Biochemist: What surface of the target does this binder cover?

Structural biologist: An N-terminal strand and the helices beside it. The target is a DUF3283 family protein from Motilimonas, possibly just one domain of it, and the binder is a nanobody. All structures and binding outcomes here are computed predictions, not measurements.

Biochemist: Here is the target: MKQSYNLALLPSDEKQGIEVDKQAAYDVWKVQTGEQPEFYLEQQKAKFNSEQALAIYVQGIEKYKKMPA

And the starting nanobody: QVQLQESGGGLVAAGGSLRLSCAASGNISNFAAVGWYRQAPGKERELVASIISGFVRVYADSVKGRFTISRDNAKNTVYLAMASLKPEDTAVYYCAAGRWAFDDDEGDPDVEYIYWGQGTQVTVSS

Modelled complex:
């Protein structure tokens, strides 16, 4: 049974943080499926120009590596 | 595999309060979202509250200001504090955990809730 939630209705600042977390999950998935090499994650970190966004991304990488693909 | 078990439901008078708990067998901090849905007789299951990405809390408009979602990562437990309860809140409440959807980014929704508890009945008498 699947239920879905539409993130587009969230306030912009909350949506931005969620999008960074989602990007972390997606990048981990690409590494785990072999689409990208492990060093891809370090390369992706360079795209974040705020400490807040980078922190969300790094925390996301750590937590999503622990989930089964 | 994740197993979710709700508790804390029951019968309460209008204006009263209840706290629901959801114990998880897996690490809930590793999911895209964890939260609560409810289903009243004859109605579709609806989102009540959720914690997304571990730091954004969302609520249905009908419960804003009355319900509070929280979690205790050390206990691997999610809570729903319900205050100022109304007969319209009568439903089976389900704990749910979701993953990010990666197979199609167009036309979000972005979170798919795929793990569900068995539900706990909340009945609010007038």
């Amino acid at each position: 049974m699947k239920q879905s939630y539409n993130l587009a209705l969230l306030p912009s600042d909350e949506k931005q943080g969620i999008e960074v977390d989602k990007q972390a999950a997606y990048d981990v998935w690409k590494v785990q499926t072999g689409e990208q090499p492990e060093f891809y994650l370090e390369q992706q970190k360079a795209k974040f120009n705020s400490e807040q966004a980078l922190a969300i991304y790094v925390q996301g990488i750590e937590k999503y590596k622990k989930m089964p693909a | 595999q994740v197993q979710l078990q709700e508790s804390g439901g029951g019968l309460v008078a209008a204006g009263g309060s209840l706290r629901l708990s959801c114990a998880a067998s897996g690490n809930i901090s590793n999911f895209a979202a964890v939260g609560w849905y409810r289903q009243a007789p004859g109605k579709e299951r609806e989102l009540v509250a959720s914690i997304i990405s571990g730091f954004v809390r969302v609520y249905a408009d009908s419960v804003k200001g009355r319900f509070t979602i929280s979690r205790d990562n050390a206990k691997n437990t999610v809570y729903l504090a319900m205050a100022s309860l109304k007969p319209e809140d009568t439903a089976v409440y389900y704990c749910a955990a979701g993953r990010w959807a990666f197979d199609d980014d167009e036309g979000d929704p972005d979170v798919e809730y795929i793990y569900w508890g068995q539900g706990t009945q909340v009945t609010v008498s007038s």

Numbering runs sequentially along each chain, with no antibody scheme. How do they meet?

Structural biologist: The binder's CDR3 pairs backbones with the target's strand and lays W100 against the helices. CDR2 covers the target's I18 and D21, CDR1 reaches its M67, and framework residues meet its N-terminus.

Biochemist: Every swap is in the binder, and each design is compared with the parent sequence, the best so far. What about S53→D, R99→Y, D108→T and D110→E together? S53 hydrogen-bonds to the target's D21 and K63, R99 grazes its tail, D108 sits near E19, and D110 skims Y5, L7 and K22.

Structural biologist: That scores below the parent sequence. The binder repositions, with Y99 against M67 and both T108 and E110 at S4. D53 forms a salt bridge with K63 but faces D21. That repulsion may cost something, though no swap is isolated.

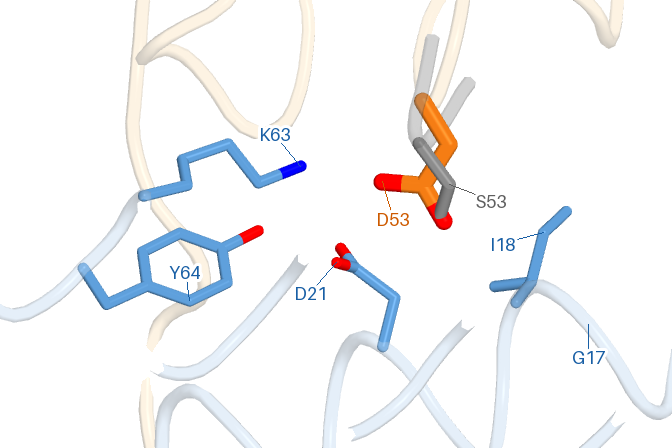
S53→D near the target's D21 and K63, with the old side chain gray, the new one orange and target residues blue. Throughout, dashed lines are the polar contacts of just the one model drawn; the discussion ignores those that don't recur across predictions.

Biochemist: And S53→I, F55→Y, D110→E and V111→Y? Besides the contacts of S53 and D110, F55 rests on the target's G17 and I56, and V111 pairs backbones with Y5.

Structural biologist: The set is expected to hurt. The binder slides along the strand, so Y111 pairs with Q3. Y55 makes only glancing contact, and I53 touches D21 without hydrogen-bonding to it. Either loss could contribute.

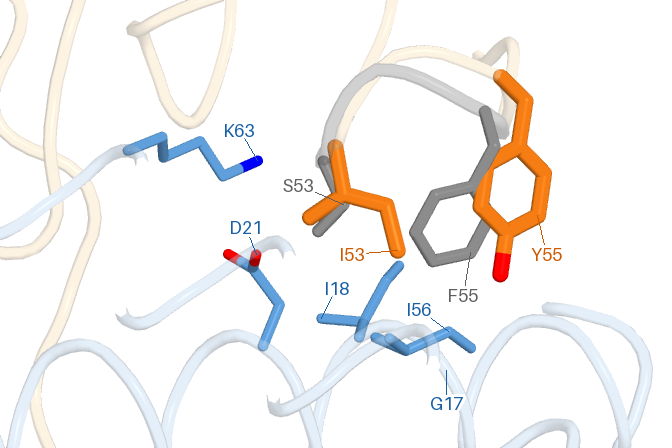
S53→I and F55→Y with the target's G17, I18, D21 and I56.

Biochemist: What does F102→T do? The ring lies against the target's A25 and Y26.

Structural biologist: It scores about level. T102 makes no lasting contact, but the binder's A101 backbone bonds to Y26 and its D104 forms a salt bridge with K22, perhaps compensating. The parent sequence stays.

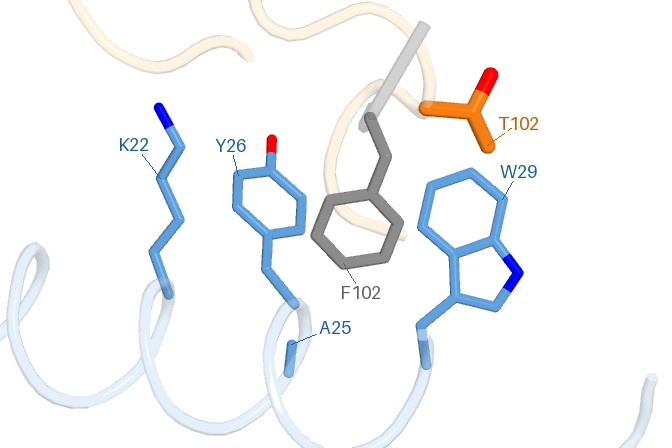
F102→T beside the target's A25, Y26 and W29.

Biochemist: How about D110→Q, where the aspartate only brushes the target's Y5, L7 and K22?

Structural biologist: No real change is predicted, so it is not kept. Q110 is just as loosely engaged, near S4, Y5 and K22.

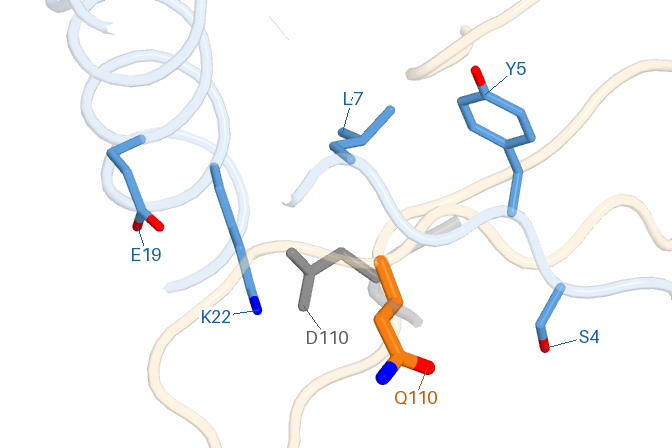
D110→Q near the target's S4, Y5, L7 and K22.

Biochemist: And D110→E alone, replacing that same loosely held aspartate?

Structural biologist: It scores above the parent sequence and takes its place. E110 hydrogen-bonds to the target's S4 and touches N6, while the binder's P109 settles against K15 and I18. Since glutamine makes no difference, reach and a carboxylate probably both matter. The earlier combinations containing this swap evidently mask its benefit.

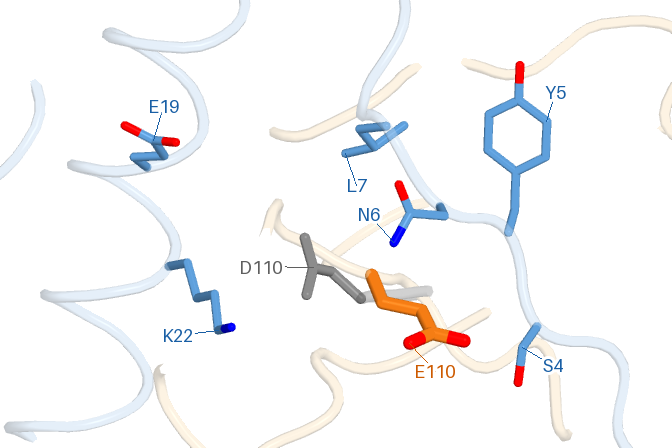
D110→E with the target's S4, Y5 and N6.

Biochemist: With E110 in place, consider N30→K, F31→P, F55→S and P109→A. N30 and F31 touch the target's M67, and F55 covers G17, I18 and I56. P109 pairs backbones with L7 and contacts L7, K15, I18 and E19.

Structural biologist: This design falls below the parent sequence. K30 and P31 hardly reach M67, S55 loses its hold, and A109 keeps only L7. Less nonpolar surface is probably buried, but the blame cannot be divided.

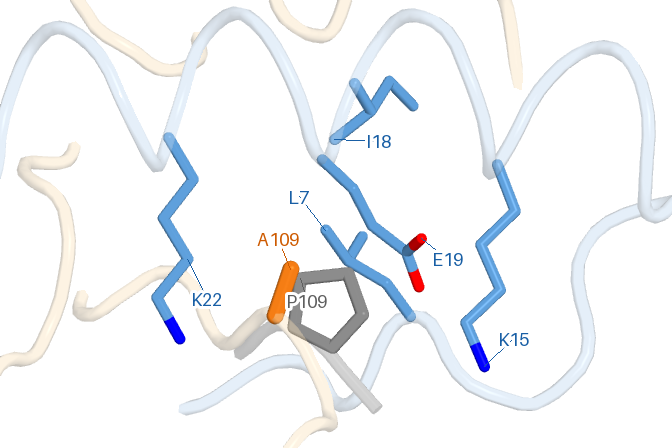
P109→A near the target's L7, K15, I18 and E19.

Biochemist: What about P109→I by itself, from that same seat by the target's L7 and I18?

Structural biologist: It scores far above the parent sequence and is carried forward. I109 nestles among Y5, L7 and I18, and its backbone pairs with Y5 instead of L7. The branched side chain likely suits this hydrophobic patch, and unlike proline it has a backbone NH to offer the strand.

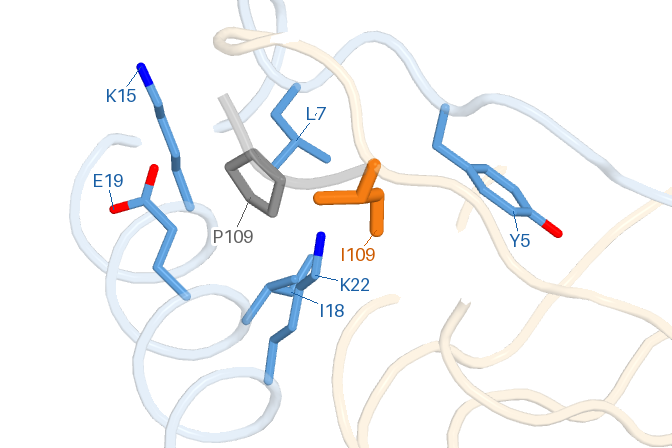
P109→I among the target's Y5, L7 and I18.

Biochemist: On that background, S53→V? The serine hydrogen-bonds to the target's D21.

Structural biologist: That is expected to hurt. V53 touches I18 and D21 but has no hydroxyl for the carboxylate, and the binder's W100 turns from Y64 to bond with D21. A nonpolar group seems a poor partner for that acid.

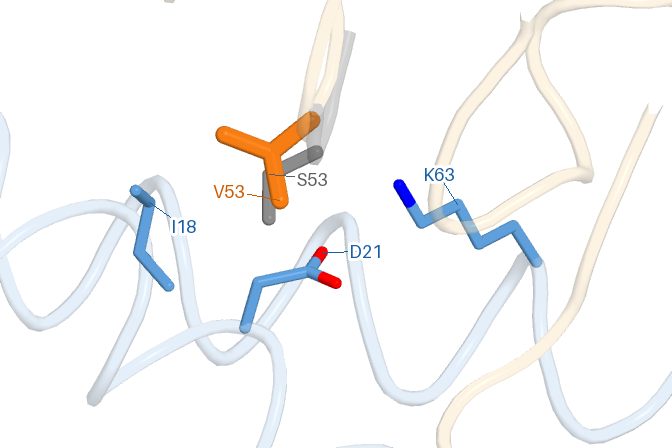
S53→V with the target's I18, D21 and K63.

Biochemist: E106 has no persistent contact with the target. What happens with E106→D?

Structural biologist: The score holds about even, and the parent sequence stands. D106 keeps the charge and merely grazes the target's K22.

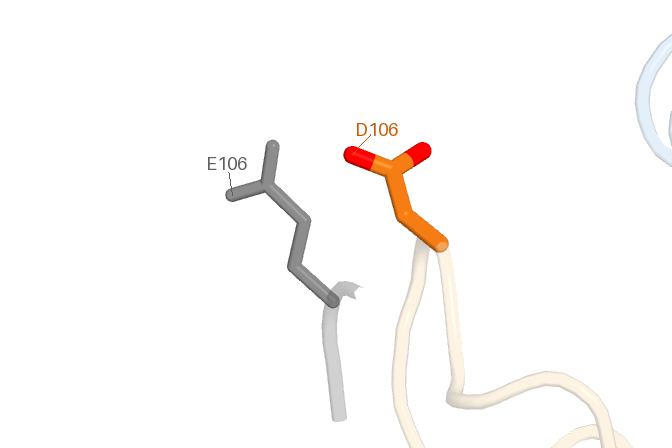
E106→D, with the old binder laid onto the new pose and no target residue close enough to draw.

Biochemist: And E110→G, where the glutamate hydrogen-bonds to the target's S4?

Structural biologist: It scores lower. Glycine cannot make that side-chain bond, and the binder's S50 also loses its bond to the target's Y5. Added flexibility may loosen the loop along the strand.

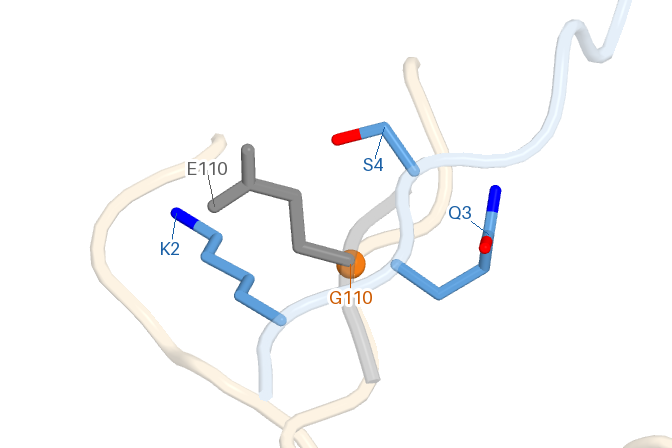
E110→G beside the target's K2, Q3 and S4.

Biochemist: How does I109→K fare? The isoleucine contacts the target's Y5, L7 and I18 and pairs backbones with Y5.

Structural biologist: Far below the parent sequence. K109 gains a salt bridge with E19 and still touches L7, but gives up I18 and Y5, backbone pairing included. An ion pair apparently cannot repay those losses.

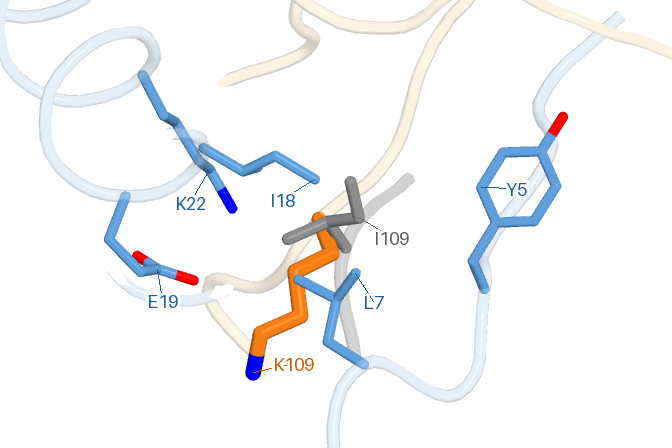
I109→K with the target's Y5, L7, I18 and E19.

Biochemist: What of V58→I? The valine leans on the target's Y5.

Structural biologist: They score much alike, so valine stays. I58 leans on the same ring, and its extra carbon finds no new partner.

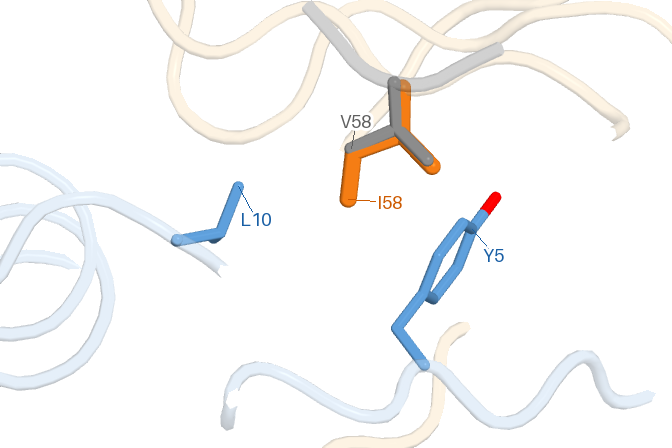
V58→I near the target's Y5 and L10.

Biochemist: And S29→M, where serine just brushes the target's K63?

Structural biologist: Essentially unchanged, and not kept. Methionine also only brushes K63, suggesting that this position lies on the fringe.

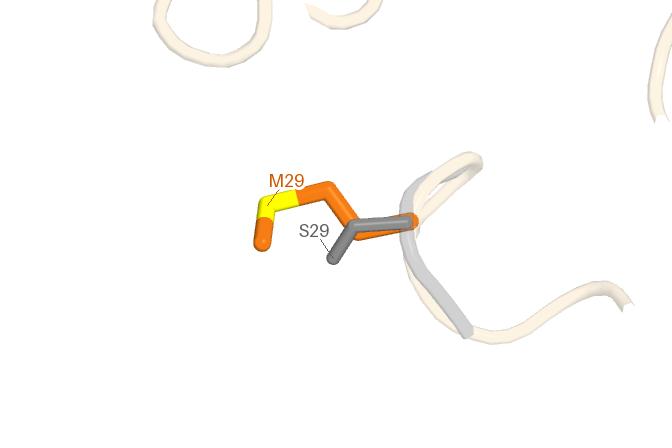
S29→M, with no target residue close enough to draw.

Biochemist: Take S53→G, again replacing the serine bonded to the target's D21.

Structural biologist: It scores below the parent sequence. G53 scarcely meets the target, and as with valine, the binder's W100 leaves Y64 for D21. Both a bulkier and a smaller residue lose ground, which points to the hydroxyl as the useful feature.

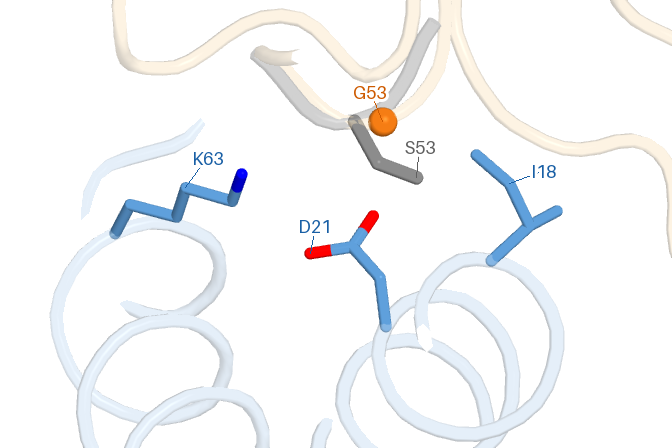
S53→G near the target's I18, D21 and K63.

Biochemist: What about N30→F, I109→F, E110→G and V111→F? N30 skims the target's K63, Y64, K66 and M67, I109 sits among Y5, L7 and I18, and E110 bonds to S4. V111 pairs backbones with Q3 and touches Y5.

Structural biologist: Together they are expected to hurt greatly. F30 settles on K63, K66 and M67, F109 adds L10, and the backbone pairing survives. But the S4 bond goes, and the binder's S50 loses Y5. E110→G hurts alone, and the rings may add crowding around Y5.

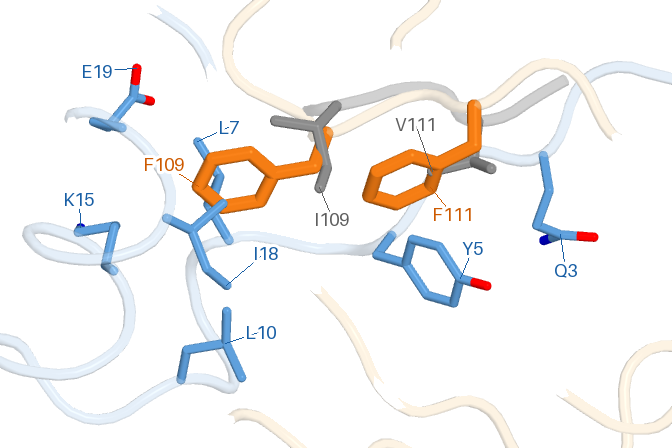
I109→F and V111→F with the target's Q3, Y5, L7, L10 and I18.

Biochemist: Consider I52→N, S53→R, F102→W and E112→L. I52 contacts the target's Y5 and I18, S53 bonds to D21, F102 lies on K22, A25 and Y26, and E112 touches K2.

Structural biologist: That scores far lower, and the prediction settles on no reliable arrangement, so there are no new contacts to interpret. Losing hydrophobic I52 and the S53 hydroxyl is a plausible cause, but only a guess.

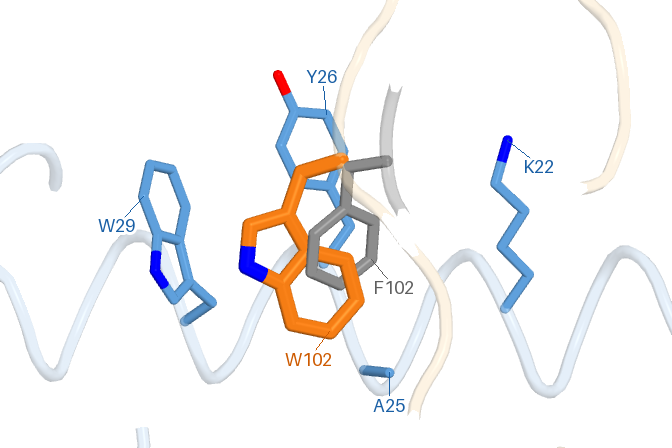
F102→W with the target's K22, A25, Y26 and W29.

Biochemist: And A101→I, D103→E, E106→D and I109→V? A101 grazes the target's K2 and K22, neither acid has a lasting contact, and I109 occupies the Y5, L7 and I18 patch.

Structural biologist: This scores above the parent sequence, and all four are carried forward. I101 rests against K2 and bonds to K22 through its backbone. V109 keeps isoleucine's contacts and adds K22, the binder's G107 pairs backbones with L7, and both acids stay free. A snugger loop may explain the gain, but no single swap can be credited.

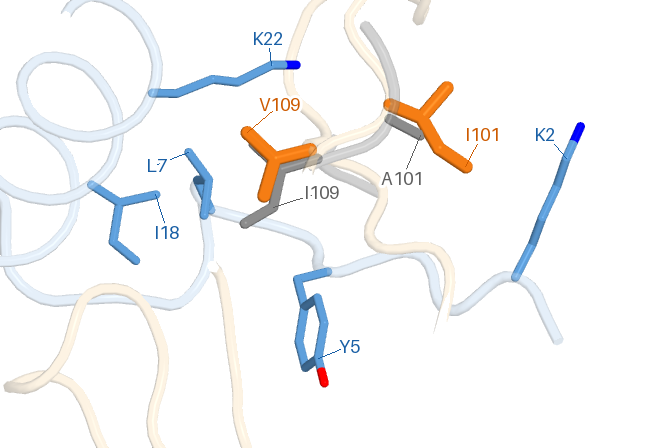
I109→V and A101→I with the target's K2, Y5, L7, I18 and K22.

Biochemist: From there, V111→S? The valine pairs backbones with the target's Q3 and lies against Y5.

Structural biologist: It lands far below the parent sequence. S111 keeps both contacts and even adds a hydrogen bond to Y5, yet the binder loses the G107 pairing with L7 and the D104 salt bridge with K22. Valine's compact, branched shape probably steadies the strand and the loop around it.

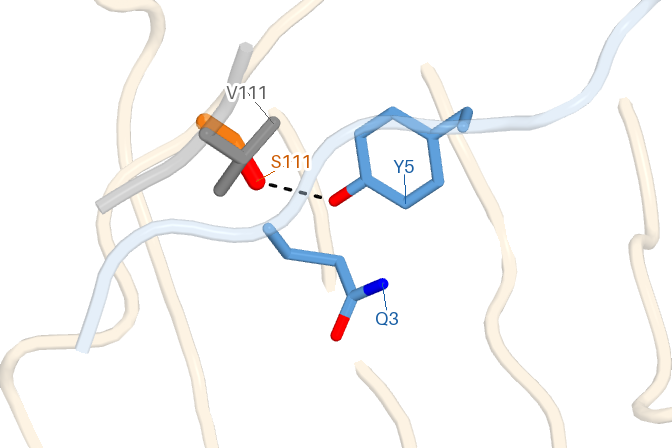
V111→S beside the target's Q3 and Y5.

Biochemist: What does A32→W do? The alanine lightly touches the target's Y64.

Structural biologist: It is expected to hurt badly. W32 presses on Y64 and hydrogen-bonds to D21, but the binder's I52 loses I18, S53 loses K63, and W100 loses its bond to Y64. The large ring seems to displace well-placed neighbors.

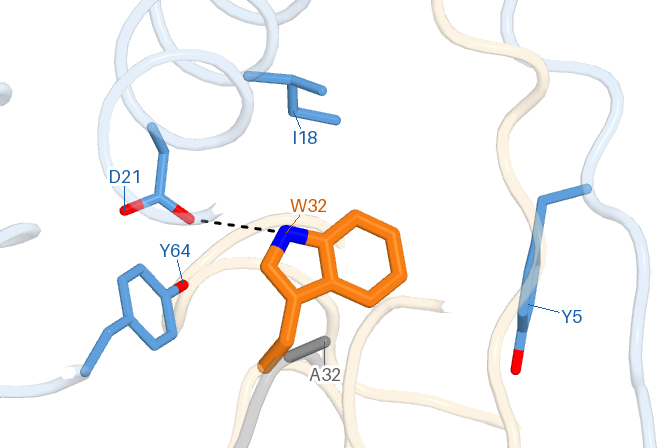
A32→W with the target's I18, D21 and Y64.

Biochemist: Which design is best overall?

Structural biologist: The one carrying A101→I, D103→E, E106→D, P109→V and D110→E, all in CDR3. It scores far above the start, and its interface is predicted with confidence.

Its sequence is: QVQLQESGGGLVAAGGSLRLSCAASGNISNFAAVGWYRQAPGKERELVASIISGFVRVYADSVKGRFTISRDNAKNTVYLAMASLKPEDTAVYYCAAGRWIFEDDDGDVEVEYIYWGQGTQVTVSS

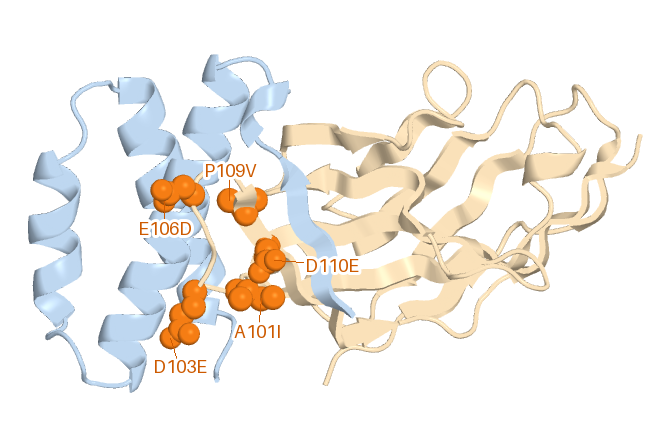
The whole final complex, with the target pale blue, the binder pale orange and side chains that differ from the start as orange spheres.

Biochemist: So what does this target want from a binder?

Structural biologist: The predictions favor a CDR3 that runs along the target's strand, with binder positions 107, 109, 111 and 113 pairing backbones with L7, Y5, Q3 and M1. They favor isoleucine or valine at 109 for the Y5, L7 and I18 patch, glutamate at 110 beside S4, and valine at 111 against Y5.

On the helices, they favor serine at 53 facing D21, and room at 32, where alanine serves. The binder's W100, I52 and F55 supply hydrophobic contact there, though none is swapped alone. Positions 29, 58, 102 and 106 tolerate the single swaps tried.

They disfavor lysine at 109, glycine at 110, serine at 111, tryptophan at 32 and losing the hydroxyl at 53. A new hydrogen bond or salt bridge is not expected to help when it comes at the cost of backbone pairing or hydrophobic fit.